How does an antibody grip a surface where basic side chains, an exposed carboxylate and greasy patches crowd together? Each charge it covers needs a partner to replace lost water, while the nonpolar spots need a close fit. That is the problem posed by our target, an alkaline proteinase inhibitor/outer membrane lipoprotein Omp19 domain-containing protein from Hyphomicrobiales.

Target: MSVARLLRTCFIQAPLIPFAMLAALSAEPAGADEPLAKVIADGKPWEMFVVKRRASNILVFRPDGGGTISDGLASIHPTWRAVPGGICVRPKPGDAERCLDLARTKDGIAASQNGRTVWVLKR

Starting antibody Fv: VH: EVKLEESGGGLVQPGGSMKLSCVASGITISSKELSWVRQSPEKGLEWVAEIQDKSYNYATHYAASVKGRFTISRDDSKSSVYLQMNNLRPEDTGIYYCTTEQENSRLPQYWGQGTSLTVSS VL: DIVLTQSPASLAVSLGQRATISCRASESVNDIGFNQLNWFQQRPGQPPKLLIYAASKLASGVPARFSGSGSGTDFSLNIHPMEEDDTAMYFCQQGYSWPVTFGGGTKLEIK

Backbone model:
Amino acid sequence: MSVARLLRTCFIQAPLIPFAMLAALSAEPAGADEPLAKVIADGKPWEMFVVKRRASNILVFRPDGGGTISDGLASIHPTWRAVPGGICVRPKPGDAERCLDLARTKDGIAASQNGRTVWVLKR
Amino acid sequence: EVKLEESGGGLVQPGGSMKLSCVASGITISSKELSWVRQSPEKGLEWVAEIQDKSYNYATHYAASVKGRFTISRDDSKSSVYLQMNNLRPEDTGIYYCTTEQENSRLPQYWGQGTSLTVSS
Amino acid sequence: DIVLTQSPASLAVSLGQRATISCRASESVNDIGFNQLNWFQQRPGQPPKLLIYAASKLASGVPARFSGSGSGTDFSLNIHPMEEDDTAMYFCQQGYSWPVTFGGGTKLEIK
């Protein structure tokens, strides 16, 4: 909501301001309540620690559903979509999606499959 | 030209100690994971030890067969990596290569020429 | 640990013909579209040299007659046409699961 600034002039006649009370609606950002997939997909890089490899990729997911994952030598350009409690990632056109549960931890955002953490996204 | 040059190998008796050195040139190692890989006719190529860069607090890891006996270390200011090997066994015999990996790629892209270690009576 | 099984252990190929070397992983080395399987050439008296990374990507300076294919658990290195300089040991290597492991090698020579 754009806050409409009241024009103040030297000649003011004011009717009562009934909808000024409606502006008591919270304008606070709702970022803390966003699905974690959308928190991840802010267009900025994440360190994607791969638990099995004990090594990290660079992950960039964008709000438009695209992204890049790089291991420093090769890159892929996956697509992603948010799902309840998680994220689904398609590595390339024609590939099956891989769907992961997301949770916040003290180390970042953990991604799990079958109850086992496979990635930790760190910033 | 990237060059990795190992040194310090030789003949040693079982139970003895040896320190290998590797000097890199033509590449900056401060942002790279460094590893030692050995090769023997019996076991082929085996990863031995790794040491990560400063951004990972120089964390080290070892193959189970050498853990507790070998220590990897690095000196980025000298472009060097080292392998201290204690309580050597005949099965440690082989050619020891130092390798570099591009940031967390788990791909040993550059290899030195190797230095030979023989553990024998 | 992931075991890489190469076959054959030894292969003799006539000049100009195709050499095919297989590598089978004990579990998939594909994570989110990355096949973390690489191929190395080792000529006599030399260290291993990277040929193929990410299953199919040619390393810098490697001739186009080398190619890699496969996904998941089954991978192949192809050399066509076979040349004299290709006499060497060939190793697959996985970087998917710690610790890094190597195949047992395939000795390739001219028939």
């Amino acid at each position: 909501m754009s806050v409409a600034r009241l024009l103040r002039t030297c000649f003011i006649q004011a009717p009562l301001i009934p909808f000024a009370m409606l502006a008591a609606l919270s304008a606070e950002p709702a970022g803390a309540d966003e699905p974690l997939a959308k928190v991840i997909a802010d267009g900025k890089p994440w360190e994607m620690f791969v638990v099995k490899r004990r090594a990290s990729n660079i992950l960039v997911f964008r709000p438009d559903g695209g992204g890049t994952i790089s291991d420093g030598l090769a890159s892929i350009h996956p697509t992603w979509r948010a799902v309840p409690g998680g994220i689904c990632v398609r590595p390339k056109p024609g590939d099956a999606e891989r769907c992961l549960d997301l949770a916040r931890t003290k180390d970042g955002i953990a991604a799990s499959q079958n109850g086992r953490t496979v990635w930790v996204l760190k910033r | 030209e990237v060059k990795l040059e190992e040194s310090g190998g030789g003949l040693v008796q079982p139970g003895g100690s040896m320190k290998l050195s590797c000097v890199a040139s033509g590449i900056t190692i401060s942002s790279k994971e460094l590893s030692w890989v050995r090769q023997s006719p019996e076991k082929g190529l085996e990863w031995v030890a790794e040491i990560q860069d400063k951004s990972y607090n120089y964390a080290t890891h070892y193959a189970a067969s050498v853990k507790g006996r070998f220590t990897i270390s690095r000196d980025d200011s000298k472009s060097s990596v080292y392998l201290q090997m204690n309580n050597l066994r005949p099965e440690d015999t082989g050619i020891y290569y130092c390798t570099t990996e591009q940031e967390n790629s788990r791909l040993p892209q550059y290899w030195g020429q190797g230095t030979s270690l023989t553990v024998s009576s | 640990d992931i075991v890489l099984t190469q076959s054959p252990a030894s292969l003799a190929v006539s000049l100009g013909q195709r050499a095919t070397i297989s590598c089978r992983a004990s579990e998939s080395v594909n994570d989110i579209g990355f096949n973390q399987l690489n191929w190395f050439q080792q000529r006599p008296g030399q260290p291993p040299k990277l040929l193929i990374y990410a299953a199919s990507k040619l390393a810098s300076g490697v001739p186009a007659r080398f190619s890699g294919s496969g996904s998941g658990t089954d991978f192949s290195l192809n050399i066509h046409p076979m040349e004299e300089d290709d006499t060497a040991m060939y190793f697959c290597q996985q970087g998917y699961s710690w610790p890094v492991t190597f195949g047992g090698g395939t000795k390739l020579e001219i028939k």

Every structure and outcome here is a prediction, with no experimental measurement behind it. Binder residues carry H: or L: for the heavy or light chain, target residues have no prefix, and numbering is sequential along each chain.

At the start, CDR-H3 hydrogen-bonds to Arg53 and Arg54 and leans on Leu73. CDR-L1 covers a hydrophobic patch that includes Ile69, Ile76 and Trp119, and CDR-L3 meets Lys52. Each mutant is built on, and compared with, the best design so far: the baseline.

Together, H:E103L, H:P108M and L:S97E are predicted to strengthen binding. In CDR-L3, a serine that only grazes Lys52 and Arg53 becomes a glutamate that forms a salt bridge with Lys52. Neither new CDR-H3 residue holds a lasting contact, though H:E103L removes an acid near Asp71. Better charge matching is a plausible reason, but no swap is tested alone. All three enter the baseline.

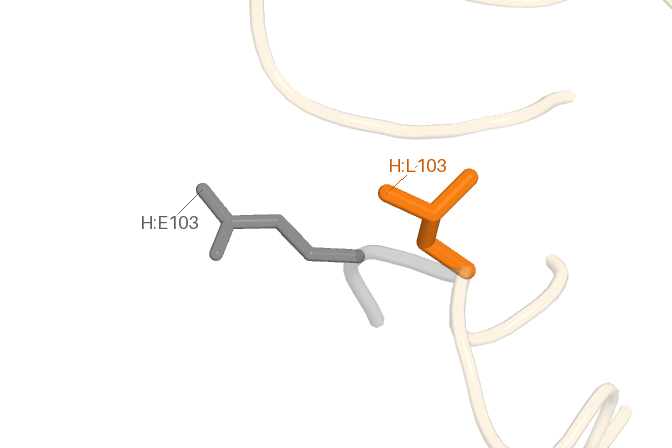
H:E103L, with the old binder laid onto the new pose and no target residue near enough to draw; close-ups show old side chains in gray, new ones in orange and target residues in blue. In every panel, a dashed line is a polar contact in that particular model; the text counts only contacts that most of the models share.

Mutant L:Y53S is modelled as affinity-lowering. This framework tyrosine rests against Leu73, whereas serine only brushes Asp71, Leu73 and Ala74. The target loop probably benefits from the broad cover of a ring, so the tyrosine stays.

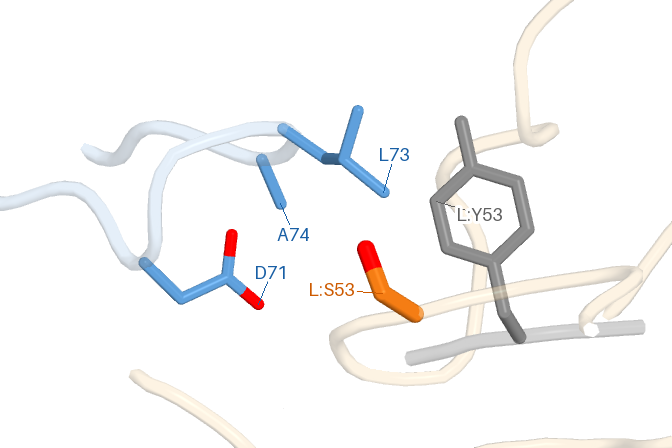
L:Y53S beside Asp71, Leu73 and Ala74.

The next swap is H:R106N, and the expected hold on the target is looser. This CDR-H3 arginine hydrogen-bonds to the backbone of Arg53 and Arg54. Asparagine, apparently too short to do the same, just skims Arg53 and Ala55, and the neighbouring H:Asn104 and H:Ser105 lose their packing against Asp71. Arginine is kept.

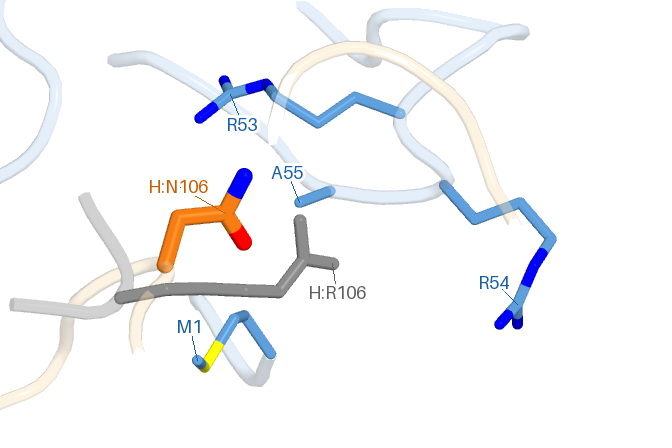
H:R106N with Arg53, Arg54 and Ala55.

After H:A59L and L:G33M, the computed affinity is far lower. In the baseline, H:Ala59 in CDR-H2 has no stable contact, and L:Gly33 in CDR-L1 lightly touches Ile76. The mutant cannot be placed reliably on the target, so its contacts offer no explanation. Both swaps are dropped.

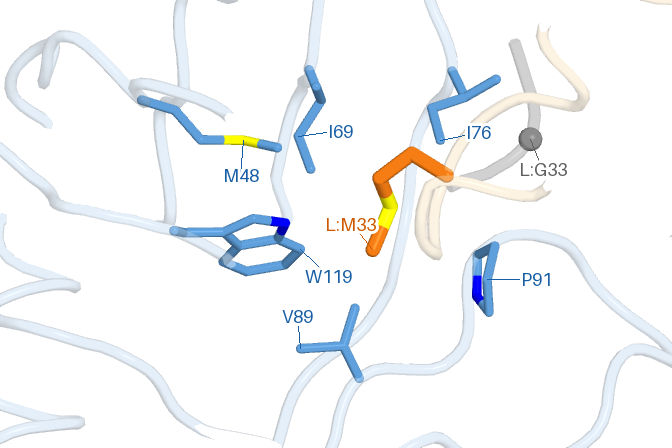
L:G33M with Ile69, Ile76, Pro91 and Trp119.

When L:Y96R and L:W98M are applied, binding is expected to strengthen. In this baseline L:Trp98 only grazes Arg53, but the flexible methionine lies against Arg53 and Arg54 and makes a backbone-to-backbone hydrogen bond with Lys52. Arg54 also gains a salt bridge with H:Glu50 and packing from H:His61. These gains seem to outweigh two like-charge encounters: L:Arg96 sits near Lys52, where the tyrosine used to pack, and H:Arg106 is now close to Arg54. The two CDR-L3 swaps join the baseline and share the credit.

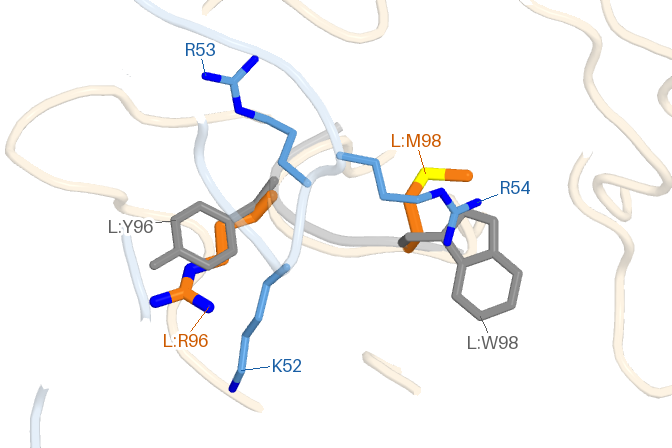
L:Y96R and L:W98M beside Lys52, Arg53 and Arg54, with the old binder laid onto the new pose.

H:L103I with H:L107G is predicted to weaken binding. In CDR-H3, H:Leu103 has only glancing contact with Arg53 and Ala55, which isoleucine gives up. Glycine removes the side chain that H:Leu107 presses against Leu73, and H:Ser105 loses its packing there too. Uncovering Leu73 is the likeliest cost, though the swaps are not separated. Both leucines stay.

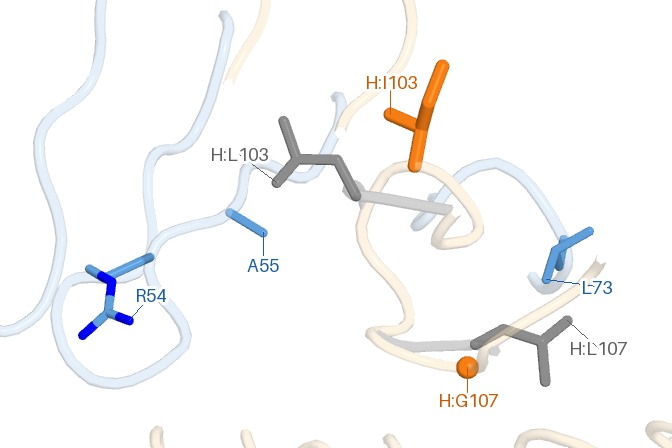
H:L103I and H:L107G with Arg54, Ala55 and Leu73.

The mutant carrying H:N104T and H:R106Y is modelled as sharply affinity-lowering. H:Asn104 makes a backbone hydrogen bond to Arg53 and touches Ser56 and Asp71; threonine engages only Asp71, bonding to its backbone. Tyrosine keeps the arginine's hydrogen bonds to Arg53 and Arg54 and even removes a like-charge pairing, so the contacts do not explain a drop this large. The baseline stands.

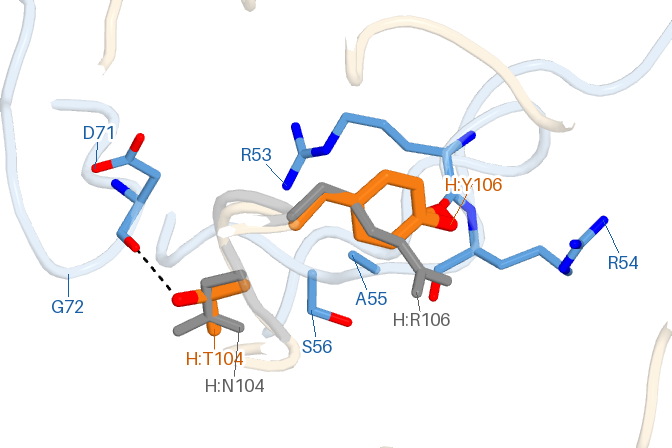
H:N104T and H:R106Y among Arg53, Arg54, Ser56 and Asp71.

For L:Q36R, the predicted hold is tighter. This CDR-L1 glutamine hardly reaches Arg53 and Asp71 in the baseline. The longer arginine lies against both, forms a salt bridge with Asp71 and hydrogen-bonds to Asn57. It also brings positive charge near Arg53, but L:Asp31 switches its salt bridge from the target's Arg98 to Arg53, which may ease the repulsion. Nearby, L:Ile32 picks up Met48. Here a single swap earns the credit, and it is carried forward.

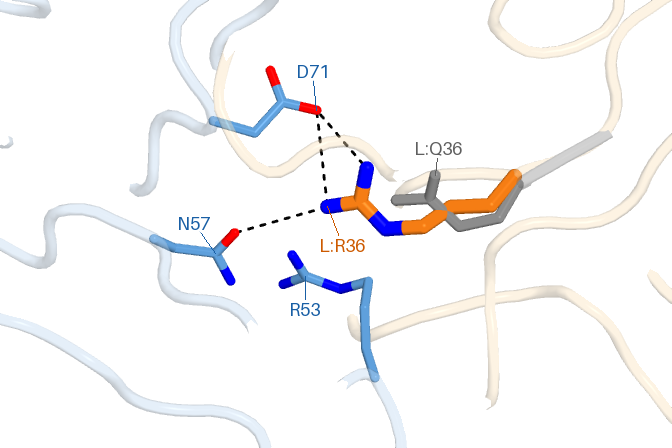
L:Q36R with Arg53, Asn57 and Asp71, the old binder laid onto the new pose.

After H:Q109M, the computed affinity is about the same. Neither glutamine nor methionine keeps contact with the target from this CDR-H3 position, which fits the indifferent result. The swap is not kept.

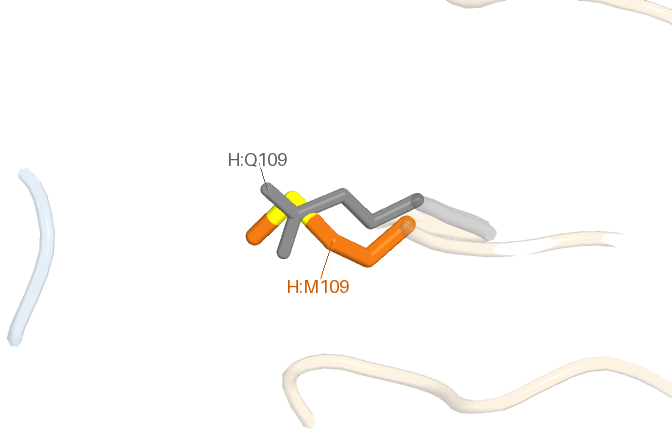
H:Q109M, with no target residue close enough to draw.

When H:K32F, L:G33N and L:F34L are applied, binding is expected to weaken. The CDR-H1 position has no steady contact either way. L:Asn33 reaches Lys92, where glycine grazes Ile76 and Pro91. The ring of L:Phe34 spans Ile69, Asp71, Ala74 and Ile76, while leucine holds only the last two. That smaller footprint may be the cost, although losing the glycine could matter too. None is adopted.

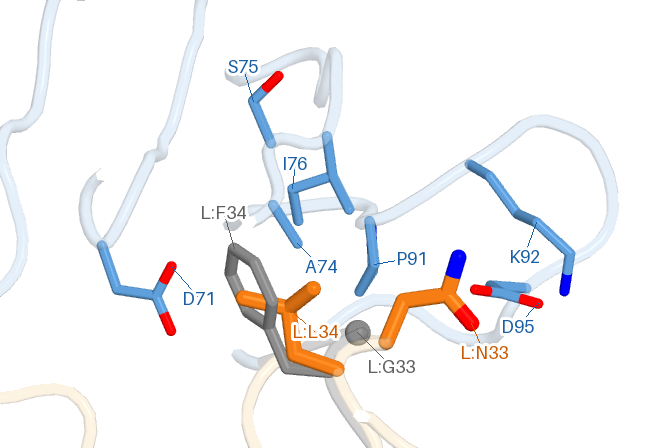
L:G33N and L:F34L near Asp71, Ala74, Ile76 and Lys92.

L:G33S with L:E97P is predicted to weaken binding greatly. Serine adds contact with Lys92 and a hydrogen bond to Asp95. Proline still touches Lys52 but cannot replace the glutamate's salt bridge, and L:Arg36 loses its bond to Asn57. Those polar losses are likely contributors, and CDR-L1 may also need the backbone freedom of glycine. The pair is discarded.

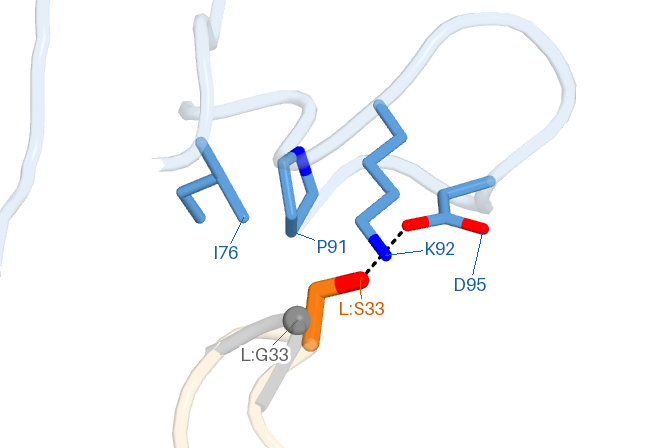
L:G33S with Ile76, Pro91, Lys92 and Asp95.

Mutant H:Q52M is modelled as roughly affinity-preserving. Either side chain at this CDR-H2 position merely brushes Arg54. L:Arg36 loses its packing against Asp71 but keeps the salt bridge, and the baseline is unchanged.

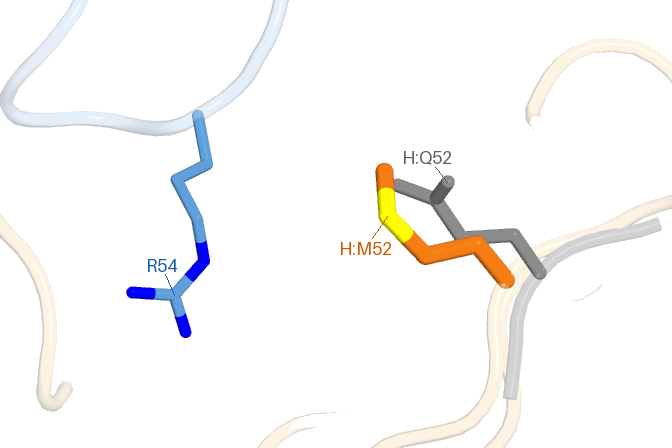
H:Q52M beside Arg54.

With H:S31N, H:N104T and L:G95D, the predicted hold is neither clearly tighter nor looser. The CDR-H1 residue stays on the fringe near Arg5. In CDR-L3, aspartate turns glycine's faint contact with Arg53 into a salt bridge and a backbone hydrogen bond. Meanwhile, threonine trades Arg53, Ala55 and Ser56 for the backbone of Asp71, H:Gln102 slips off Leu73, and L:Phe34 shifts from Asp71 to Ser75. Gains and losses may cancel, and the swaps are left out.

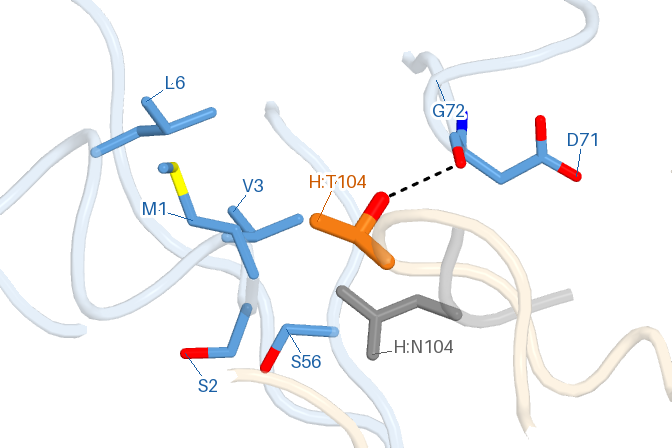
H:N104T with Ser56, Asp71, Gly72 and residues of the target's N-terminus.

After H:K32L, again with H:N104T and L:G95D, the computed affinity is about the same. The CDR-H1 leucine, like the lysine, finds no lasting partner. Aspartate again pairs with Arg53, and threonine bonds to the backbone of Asp71, this time keeping Ser56. The same packing on Leu73 and Asp71 is lost, along with that of L:Ile32 on Met48. It looks like a similar trade, and the baseline stands.

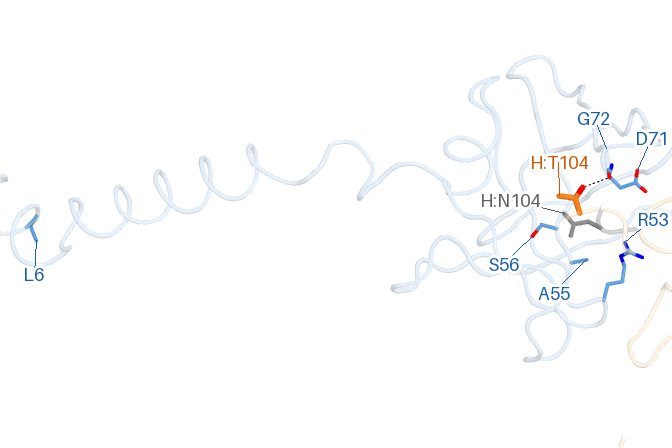
H:N104T with Arg53, Ala55, Ser56 and Asp71.

When L:R96W is applied, binding is expected to weaken. On paper the swap looks attractive: it removes a positive charge near Lys52, lays a ring against Val50, Lys52 and Arg53, and adds a backbone hydrogen bond with Arg53. However, L:Glu97 loses its packing against Lys52, and L:Ile32 leaves Met48. The bulky ring may unsettle its neighbours, but the contacts do not fully explain the result. Arginine stays.

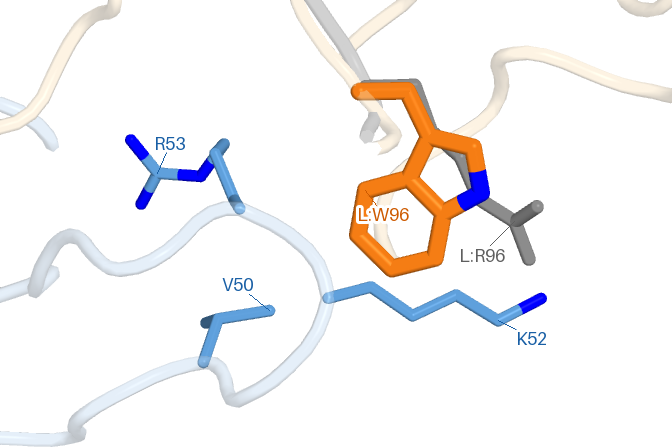
L:R96W with Val50, Lys52 and Arg53.

The best design overall is the baseline reached with L:Q36R, which also carries H:E103L, H:P108M, L:Y96R, L:S97E and L:W98M. It is predicted to bind far better than the start, and its interface is modelled with confidence.

Final design: VH: EVKLEESGGGLVQPGGSMKLSCVASGITISSKELSWVRQSPEKGLEWVAEIQDKSYNYATHYAASVKGRFTISRDDSKSSVYLQMNNLRPEDTGIYYCTTEQLNSRLMQYWGQGTSLTVSS VL: DIVLTQSPASLAVSLGQRATISCRASESVNDIGFNRLNWFQQRPGQPPKLLIYAASKLASGVPARFSGSGSGTDFSLNIHPMEEDDTAMYFCQQGREMPVTFGGGTKLEIK

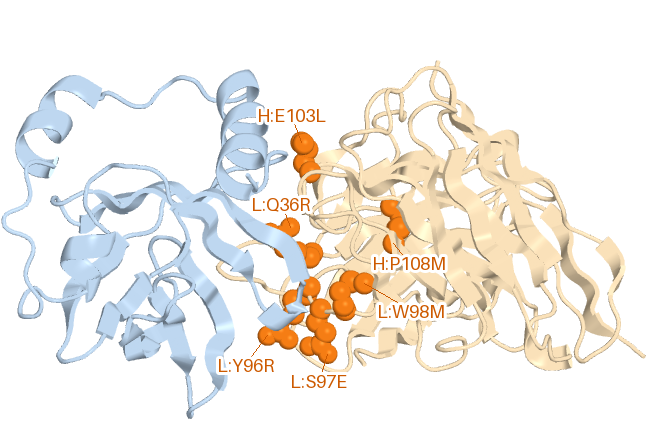
The final complex, with the target in pale blue, the binder in pale orange and side chains that differ from the start as orange spheres.

So what does this target want? The predictions favor partners for its charges. The clearest case is L:Arg36, long enough to reach both Asp71 and Asn57. Acids answer the basic stretch, with L:Glu97 on Lys52, L:Asp31 on Arg53 and H:Glu50 on Arg54, while H:Arg106 holds that stretch by its backbone. L:Arg96 and the flexible L:Met98 are favored as a pair. The predictions also favor generous nonpolar cover, with L:Tyr53 and probably H:Leu107 over Leu73, and probably the ring of L:Phe34 across Ile69 and Ile76.

They argue against shrinking those covering residues, shortening H:Arg106 or replacing L:Arg96 with tryptophan. L:Gly33 is best left alone, since every mutant that changes it fares worse, though always alongside other swaps. Avoid judging by charge alone, too: beside this basic stretch, every mutant that removes one of the binder's arginines is predicted to bind less well.